The target is a domain protein from Lactobacillales: MTTDVEKQDVTTVFWTNVEWHLENKGWTWRNAFGYQGSIYKQKQSNISLAKVQEVATKLGIDDYAILFEEIPEIREVSK

The starting antibody Fv, with its heavy chain (HC) and light chain (LC) each numbered sequentially, is: VH: EVQLVQSGAEVKKPGESLKISCKGSGYTFANQNLGWVRQMPGKGLEWMGIIYLFDLETRYSPSFQGQVTISADKSITTAYLQWSSLKASDTAMYYCARATPKRALDYWGQGTLVTVSS VL: DIVMTQTPLSSPVTLGQPASISCRSSQSLDHDNDETYLSWLQQRPGQPPRLLIYDISKRASGVPDRFSGSGAGTDFTLKISRVEAEDVGVYYCMQFQRLTATFGGGTKVEIK

Structure prediction before any mutation:
């Protein structure tokens, strides 16, 4: 069932930022993460600190903290 | 307010080099792609290529691969389009545009007119 | 390569009357189940292009509601419900998949 989210939790922010970078690189979830990509795309997968490092490395991000800050350009006025 | 401000018009001769610029402000420059578009006099729009400002990775349209160089300097929020040897057929208006995953080319620079003639 | 074909090339319109511009892609633009990267640009005389419509039908900020976009698959339409003098210019459809833009040839809208 769909969940209304007034405030995004940290896991959702992380995967949303990952999606932003994938799209700006012209990558698909599958290209980046294989079969797991479809699961990650749903933005609810738990992440270990090791996974965060792995994802940051794949995206070429050395300051992994930026994956946890909301990107203003993603946000649009929702109806 | 998002702005893309391009360098001024250029008049050049065939064989000369040229580097034009596009400076972004009002947004997080390094989080975005920036593209270049050519418009020859009286003609439509042509895609030249793109740079992801985060990692400086570039991709070129096949027609422009090897013909131009796209680059950027993140410290001054500026992207560049460069020719090593201009041809008369390079006479055109050149636009930079911010590319976002959802809105494609949502903000455009004012254009840089490049005239290449003997 | 995706080819974008626009019709008509020129659309002279009486002020206050509707205009309709068609764009056809050589391949379906909605095969990924994600948002379709079809947009429309307006270029007024002597000005840079500006974004009018993205994702087929969503108006960019500041675009009047007389502009509307529709379509699916390979066939897309931009409509202006009542053309105003400020709407004179060239309109381009554009697809932007995998960081590569392809533009239609443009449609010139002018007041007759």
């Amino acid at each position: 069932m769909t969940t209304d989210v007034e405030k995004q939790d940290v896991t959702t922010v992380f995967w949303t930022n990952v999606e932003w970078h994938l799209e700006n690189k012209g990558w698909t979830w599958r290209n980046a993460f294989g079969y797991q990509g479809s699961i990650y795309k749903q933005k609810q997968s738990n992440i270990s600190l090791a996974k965060v490092q792995e994802v940051a490395t794949k995206l070429g991000i050395d300051d992994y903290a930026i994956l946890f800050e909301e990107i203003p350009e993603i946000r649009e006025v929702s109806k | 307010e998002v702005q893309l401000v391009q360098s001024g018009a250029e008049v050049k001769k065939p064989g000369e080099s040229l580097k034009i610029s596009c400076k972004g402000s009002g947004y997080t420059f390094a989080n975005q792609n920036l593209g270049w578009v050519r418009q020859m006099p009286g003609k439509g729009l042509e895609w030249m290529g793109i740079i992801y400002l985060f990692d400086l990775e570039t991709r070129y349209s096949p027609s422009f691969q090897g013909q131009v160089t796209i680059s950027a300097d993140k410290s001054i929020t500026t992207a560049y389009l460069q020719w090593s040897s201009l041809k008369a057929s390079d006479t055109a208006m050149y636009y930079c545009a911010r590319a976002t995953p959802k809105r494609a080319l949502d903000y455009w620079g004012q254009g840089t007119l490049v005239t290449v003639s003997s | 390569d995706i080819v974008m074909t626009q019709t008509p090339l020129s659309s002279p319109v009486t002020l206050g009357q509707p205009a309709s511009i068609s764009c056809r892609s050589s391949q379906s633009l909605d095969h990924d189940n994600d948002e379709t990267y079809l947009s429309w640009l307006q270029q007024r005389p002597g000005q840079p292009p500006r974004l009018l419509i993205y994702d087929i039908s969503k108006r960019a900020s500041g675009v009047p509601d007389r502009f509307s976009g529709s379509g699916a698959g390979t066939d897309f339409t931009l409509k202006i419900s009542r053309v105003e003098a400020e709407d004179v210019g060239v309109y381009y459809c554009m697809q932007f998949q995998r960081l590569t833009a392809t533009f239609g040839g443009g449609t010139k809208v002018e007041i007759k």

All structures and binding outcomes here are computed predictions, and none comes from an experiment.

Problem: Is HC N33->I, in CDR-H1, a gain, a loss or neutral for predicted binding?

Solution: A loss. The asparagine rests against target N24 and hydrogen bonds to both its backbone and its side chain. The variant cannot be placed reliably on the target, probably because an isoleucine side chain can make neither bond. The starting design remains the incumbent, the best so far and the basis of the next step.

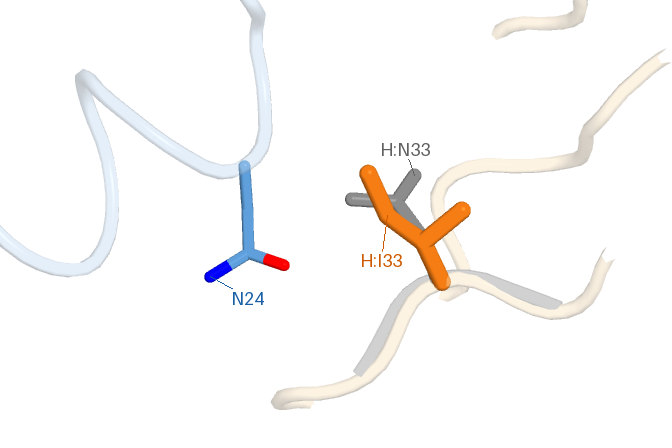
HC N33->I is overlaid on the earlier pose near target N24, with the old side chain gray, the new one orange and the target residue blue. These views use one predicted model apiece and draw its polar contacts as dashes; the text goes by what most predictions agree on, which may be fewer bonds.

Problem: Is the antibody expected to bind better or worse after HC R59->D, in CDR-H2?

Solution: Far worse, so the arginine stays. It donates a hydrogen bond to the backbone of target K25, whereas the aspartate variant has no dependable pose. A short acidic side chain cannot replace that donor, which may matter in this design.

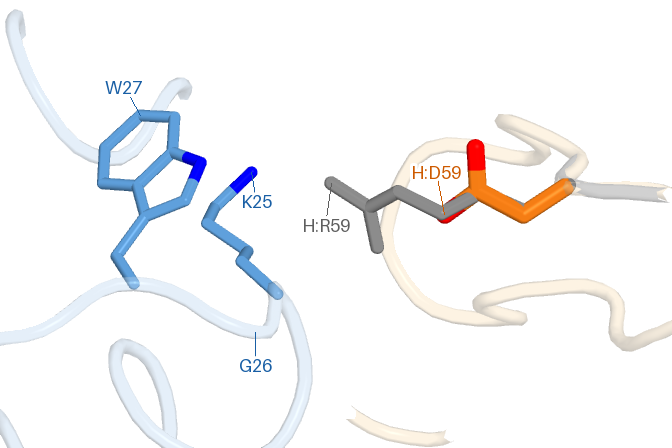
HC R59->D is overlaid on the earlier pose, with target K25, G26 and W27.

Problem: After HC Y52->A, in CDR-H2, does predicted binding go down?

Solution: No, it stays about level, and the incumbent is retained. The tyrosine hydrogen bonds to target H21 and lies against N24 and K25, while alanine makes no lasting contact. HC N33 and P101 also lose contacts with target N24. However, HC T100 now meets target W20 and N24, and HC K102 meets W20, which may offset the losses.

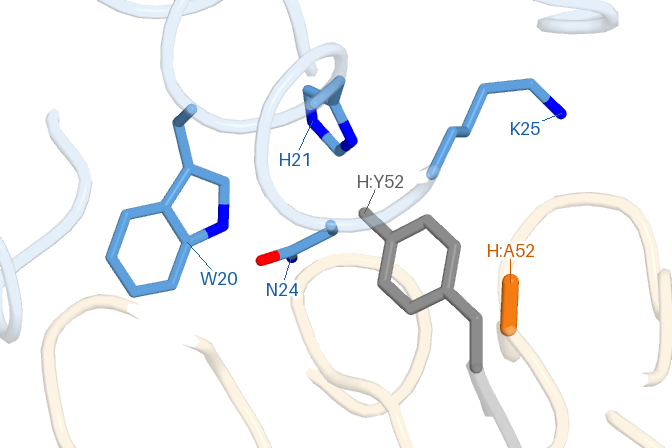
HC Y52->A is shown with target W20, H21, N24 and K25.

Problem: Does HC Q32->Y, in CDR-H1, improve modelled binding?

Solution: Yes, and the variant becomes the incumbent. Tyrosine keeps the glutamine's packing against target W20 and adds a hydrogen bond to target E73. The pose shifts, with HC K102 gaining a salt bridge to target E23 and LC L99 leaving target K25. A ring tipped with a hydroxyl seems well suited to lying against a tryptophan while reaching a carboxylate.

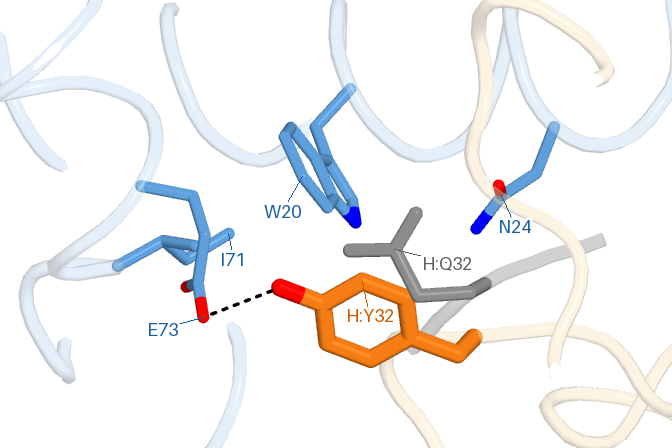
HC Q32->Y is shown with target W20, N24, I71 and E73.

Problem: Does HC E57->D, in CDR-H2, favour or disfavour predicted binding?

Solution: It does neither, and glutamate is kept. In the incumbent it leans on target K25 and forms a salt bridge with it, while the shorter aspartate holds no consistent contact. This bridge appears dispensable, perhaps because HC D55 also pairs with that lysine.

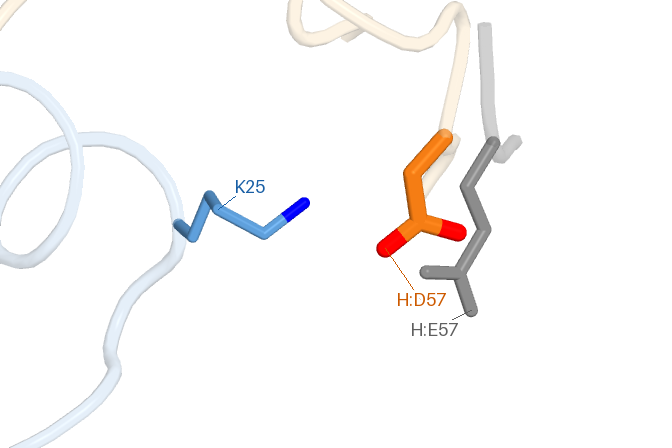
HC E57->D is shown with target K25.

Problem: Is HC Y32->V, in CDR-H1, tolerated without loss of computed affinity?

Solution: No, the predicted loss is large, and tyrosine stays. It engages target W20 and E73, but with valine no convincing pose emerges. A short, branched side chain presumably covers the tryptophan poorly, and it has no donor to offer the glutamate.

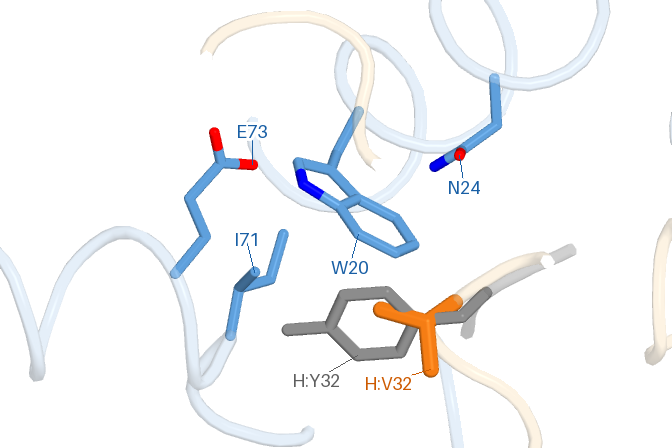
HC Y32->V is shown with target W20, N24, I71 and E73.

Problem: Should HC D55->N, in CDR-H2, be labelled a gain, a loss or neutral for modelled binding?

Solution: A large loss, so the mutation is dropped. The aspartate forms a salt bridge with target K25 and sits against target G60; the variant's placement is uncertain. Asparagine has nearly the same shape without the charge, which suggests that the negative charge is what matters here.

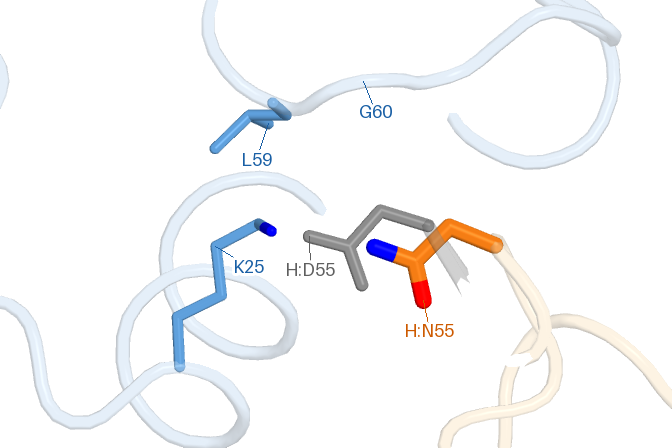
HC D55->N is shown with target K25, L59 and G60.

Problem: Is predicted binding better or worse after HC P101->G, in CDR-H3?

Solution: Worse, and proline is retained. Its ring fits against target W20, E23 and N24, whereas glycine offers only a backbone hydrogen bond to N24. HC N33 loses its packing on target N24 and its bond to that residue's backbone, and HC D106 comes near the like charge of target E73. Proline probably supplies both contact surface and loop stiffness.

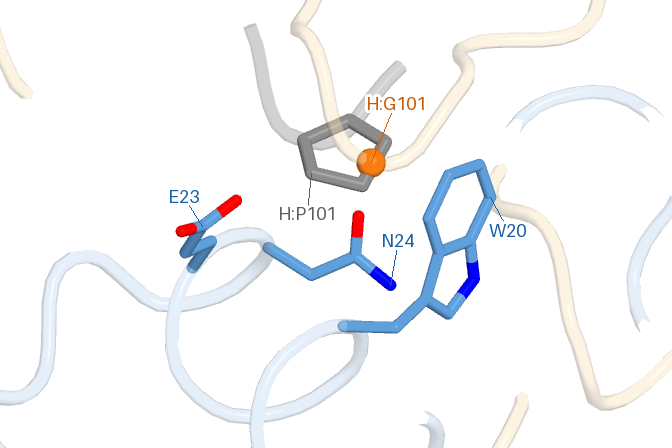
HC P101->G is shown with target W20, E23 and N24.

Problem: Does computed binding fall after HC Y52->N, in CDR-H2?

Solution: No, it rises, and the new incumbent carries HC Q32->Y/Y52->N. The tyrosine presses against target N24 and K25, which asparagine only grazes, and HC E57 stops packing against target K25. These contacts do not explain the gain. Nor does smaller size alone, since alanine is neutral in the starting design.

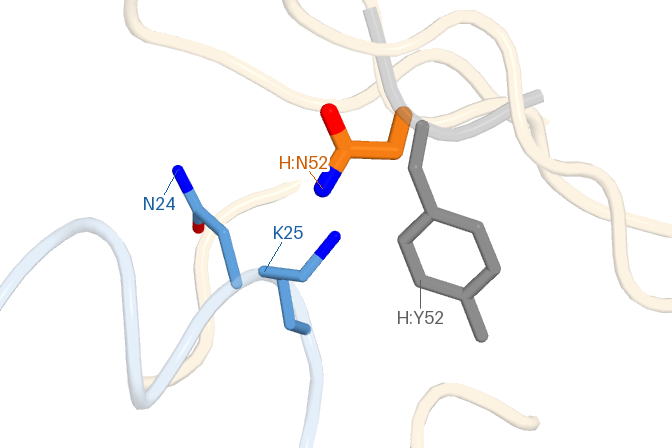
HC Y52->N is shown with target N24 and K25.

Problem: Does HC N33->Y, in CDR-H1, represent an improvement in predicted binding?

Solution: No, a severe regression, and the incumbent stands. The asparagine still nestles against target N24 and bonds to its backbone, while the tyrosine variant yields no trustworthy pose. Together with the isoleucine result, this suggests a need for a compact polar side chain.

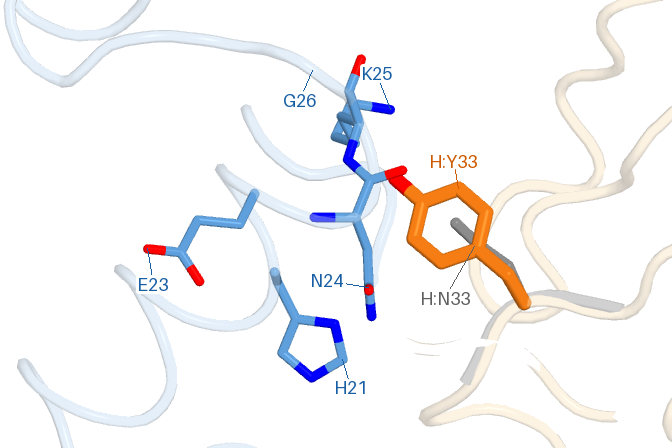
HC N33->Y is overlaid on the earlier pose, with target H21, E23, N24, K25 and G26.

Problem: Is HC Y32->R, in CDR-H1, expected to favour or disfavour binding?

Solution: It strongly disfavours predicted binding and is not kept. Arginine still meets target W20, but lacks the tyrosine's packing and hydrogen bond with target E73. The pose moves, and HC P101 loses its contact with target E23. Opposite charges do not guarantee a salt bridge, and the tyrosine's rigid shape probably positions its donor better.

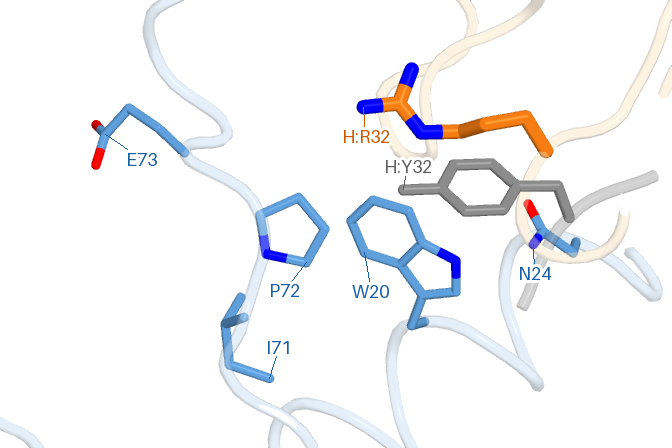
HC Y32->R is shown with target W20, N24, I71, P72 and E73.

Problem: Can HC N52->R, in CDR-H2, be made without losing modelled affinity?

Solution: No, modelled affinity falls sharply, so asparagine stays. Where it only brushes target N24 and K25, arginine packs against both and brings its positive charge close to the lysine. HC N33 also loses its hold on target N24. Repulsion and the disturbed neighbour likely outweigh the added contact.

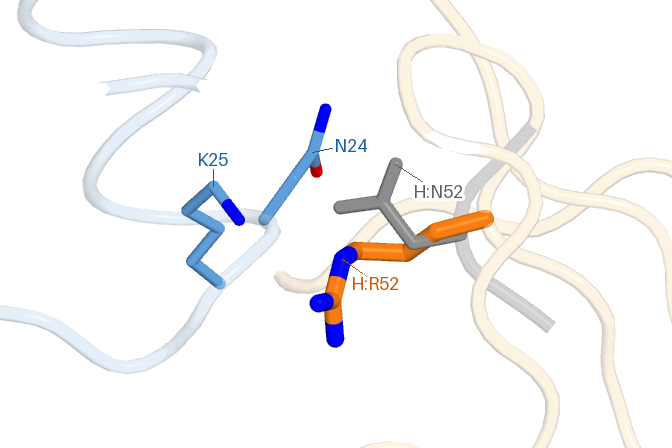
HC N52->R is shown with target N24 and K25.

Problem: Does HC R59->E, in CDR-H2, count as a gain, a loss or neutral for predicted binding?

Solution: Neutral, and the incumbent is unchanged. By this step the arginine scarcely reaches target K25, and glutamate has no persistent contact. The pose shifts, and HC N31 gains packing against target W20. The contrast with aspartate may reflect glutamate's extra length, or an incumbent that no longer uses the arginine's hydrogen bond.

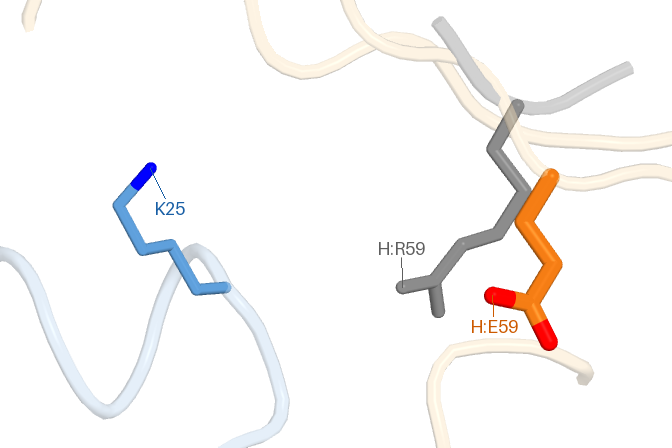
HC R59->E is shown with target K25.

Problem: Is the antibody predicted to bind better or worse after LC L99->K, in CDR-L3?

Solution: Much worse, and leucine is kept. It lies against target N24 and K25, while lysine finds no stable partner and the pose changes. One plausible cause is that a positive charge is unwelcome near target K25, although the contacts show no direct repulsion.

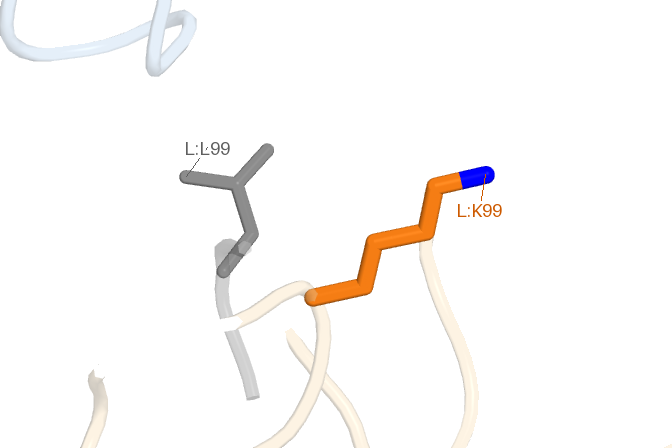
LC L99->K is shown with the old binder overlaid on the new pose, and no target residue near enough to draw.

Problem: After HC R98->Y, in CDR-H3, does modelled binding go down?

Solution: Yes, it does, so arginine remains. Its salt bridge to target E73 disappears, and tyrosine establishes no regular contact. Elsewhere HC R59 bonds to the backbone of target K25, HC K102 pairs with target E19, and LC D34 pairs with target K41. These additions apparently do not make up for the lost bridge.

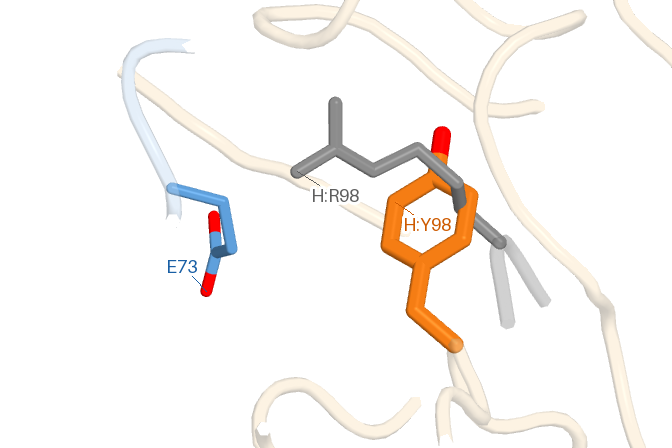
HC R98->Y is shown with target E73.

Problem: Is HC F54->I, in CDR-H2, an improvement in computed binding?

Solution: Yes, and the mutation joins the incumbent. Phenylalanine contacts target H21 and I61, and isoleucine keeps both while adding G60. The branched aliphatic side chain may fit this patch more closely than a flat ring does, since a glycine allows close approach to the backbone.

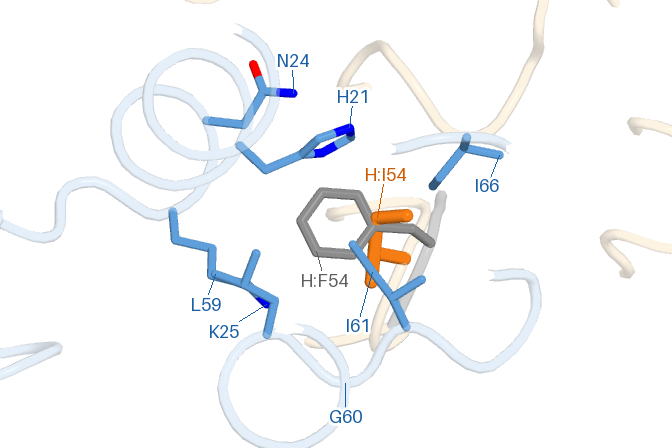
HC F54->I is shown with target H21, N24, K25, L59, G60, I61 and I66.

Problem: Does LC L99->S, in CDR-L3, favour or disfavour modelled binding?

Solution: It does neither, and leucine stays. Serine gives up the leucine's contact with target K25 and makes no steady one of its own. HC P101 gains packing against target N24, while HC R103 loses a hydrogen bond to the backbone of target E23. Leucine thus seems replaceable, so the lysine result probably reflects what lysine introduces.

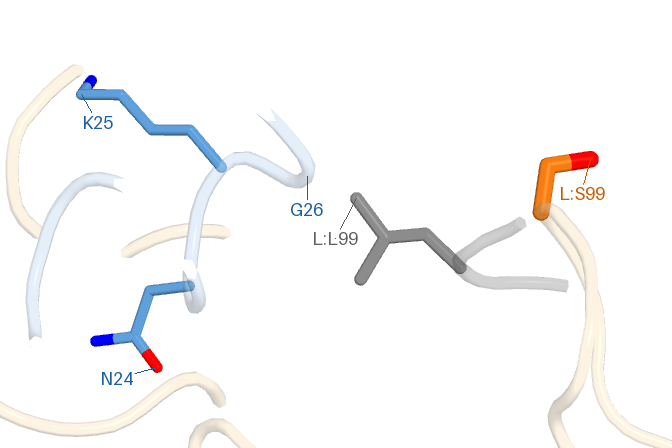
LC L99->S is shown with target N24, K25 and G26.

The best design overall carries HC Q32->Y/Y52->N/F54->I and is predicted to bind far better than the start: VH: EVQLVQSGAEVKKPGESLKISCKGSGYTFANYNLGWVRQMPGKGLEWMGIINLIDLETRYSPSFQGQVTISADKSITTAYLQWSSLKASDTAMYYCARATPKRALDYWGQGTLVTVSS VL: DIVMTQTPLSSPVTLGQPASISCRSSQSLDHDNDETYLSWLQQRPGQPPRLLIYDISKRASGVPDRFSGSGAGTDFTLKISRVEAEDVGVYYCMQFQRLTATFGGGTKVEIK

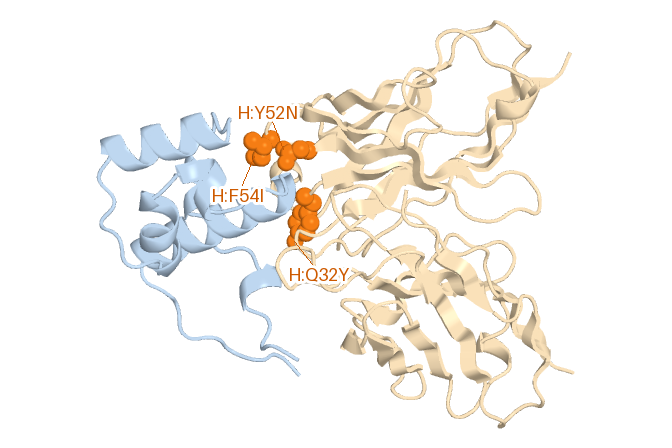
The final complex is shown with the target pale blue, the binder pale orange and the side chains that differ from the start as orange spheres.

The predictions favour a binder whose heavy chain grips the target helix from W20 to K25. A compact asparagine at HC 33 bonds to the backbone of target N24, proline at HC 101 covers target W20 and E23, and a negative charge at HC 55 pairs with target K25. Tyrosine at HC 32 spans target W20 and E73, and arginine at HC 98 supplies a countercharge for that glutamate. At HC 54, a branched hydrophobic side chain suits target H21, G60 and I61, while asparagine is the best of the residues tried at HC 52.

The predictions disfavour positive charge at HC 52 or LC 99, near target K25, and bulky or hydrophobic replacements at HC 33. They also argue against valine or arginine at HC 32, glycine at HC 101, and removing the charge at HC 55 or HC 98. There is some latitude at HC 57, HC 59 and LC 99, but a substitution tolerated in one design is no guarantee for a similar one in another.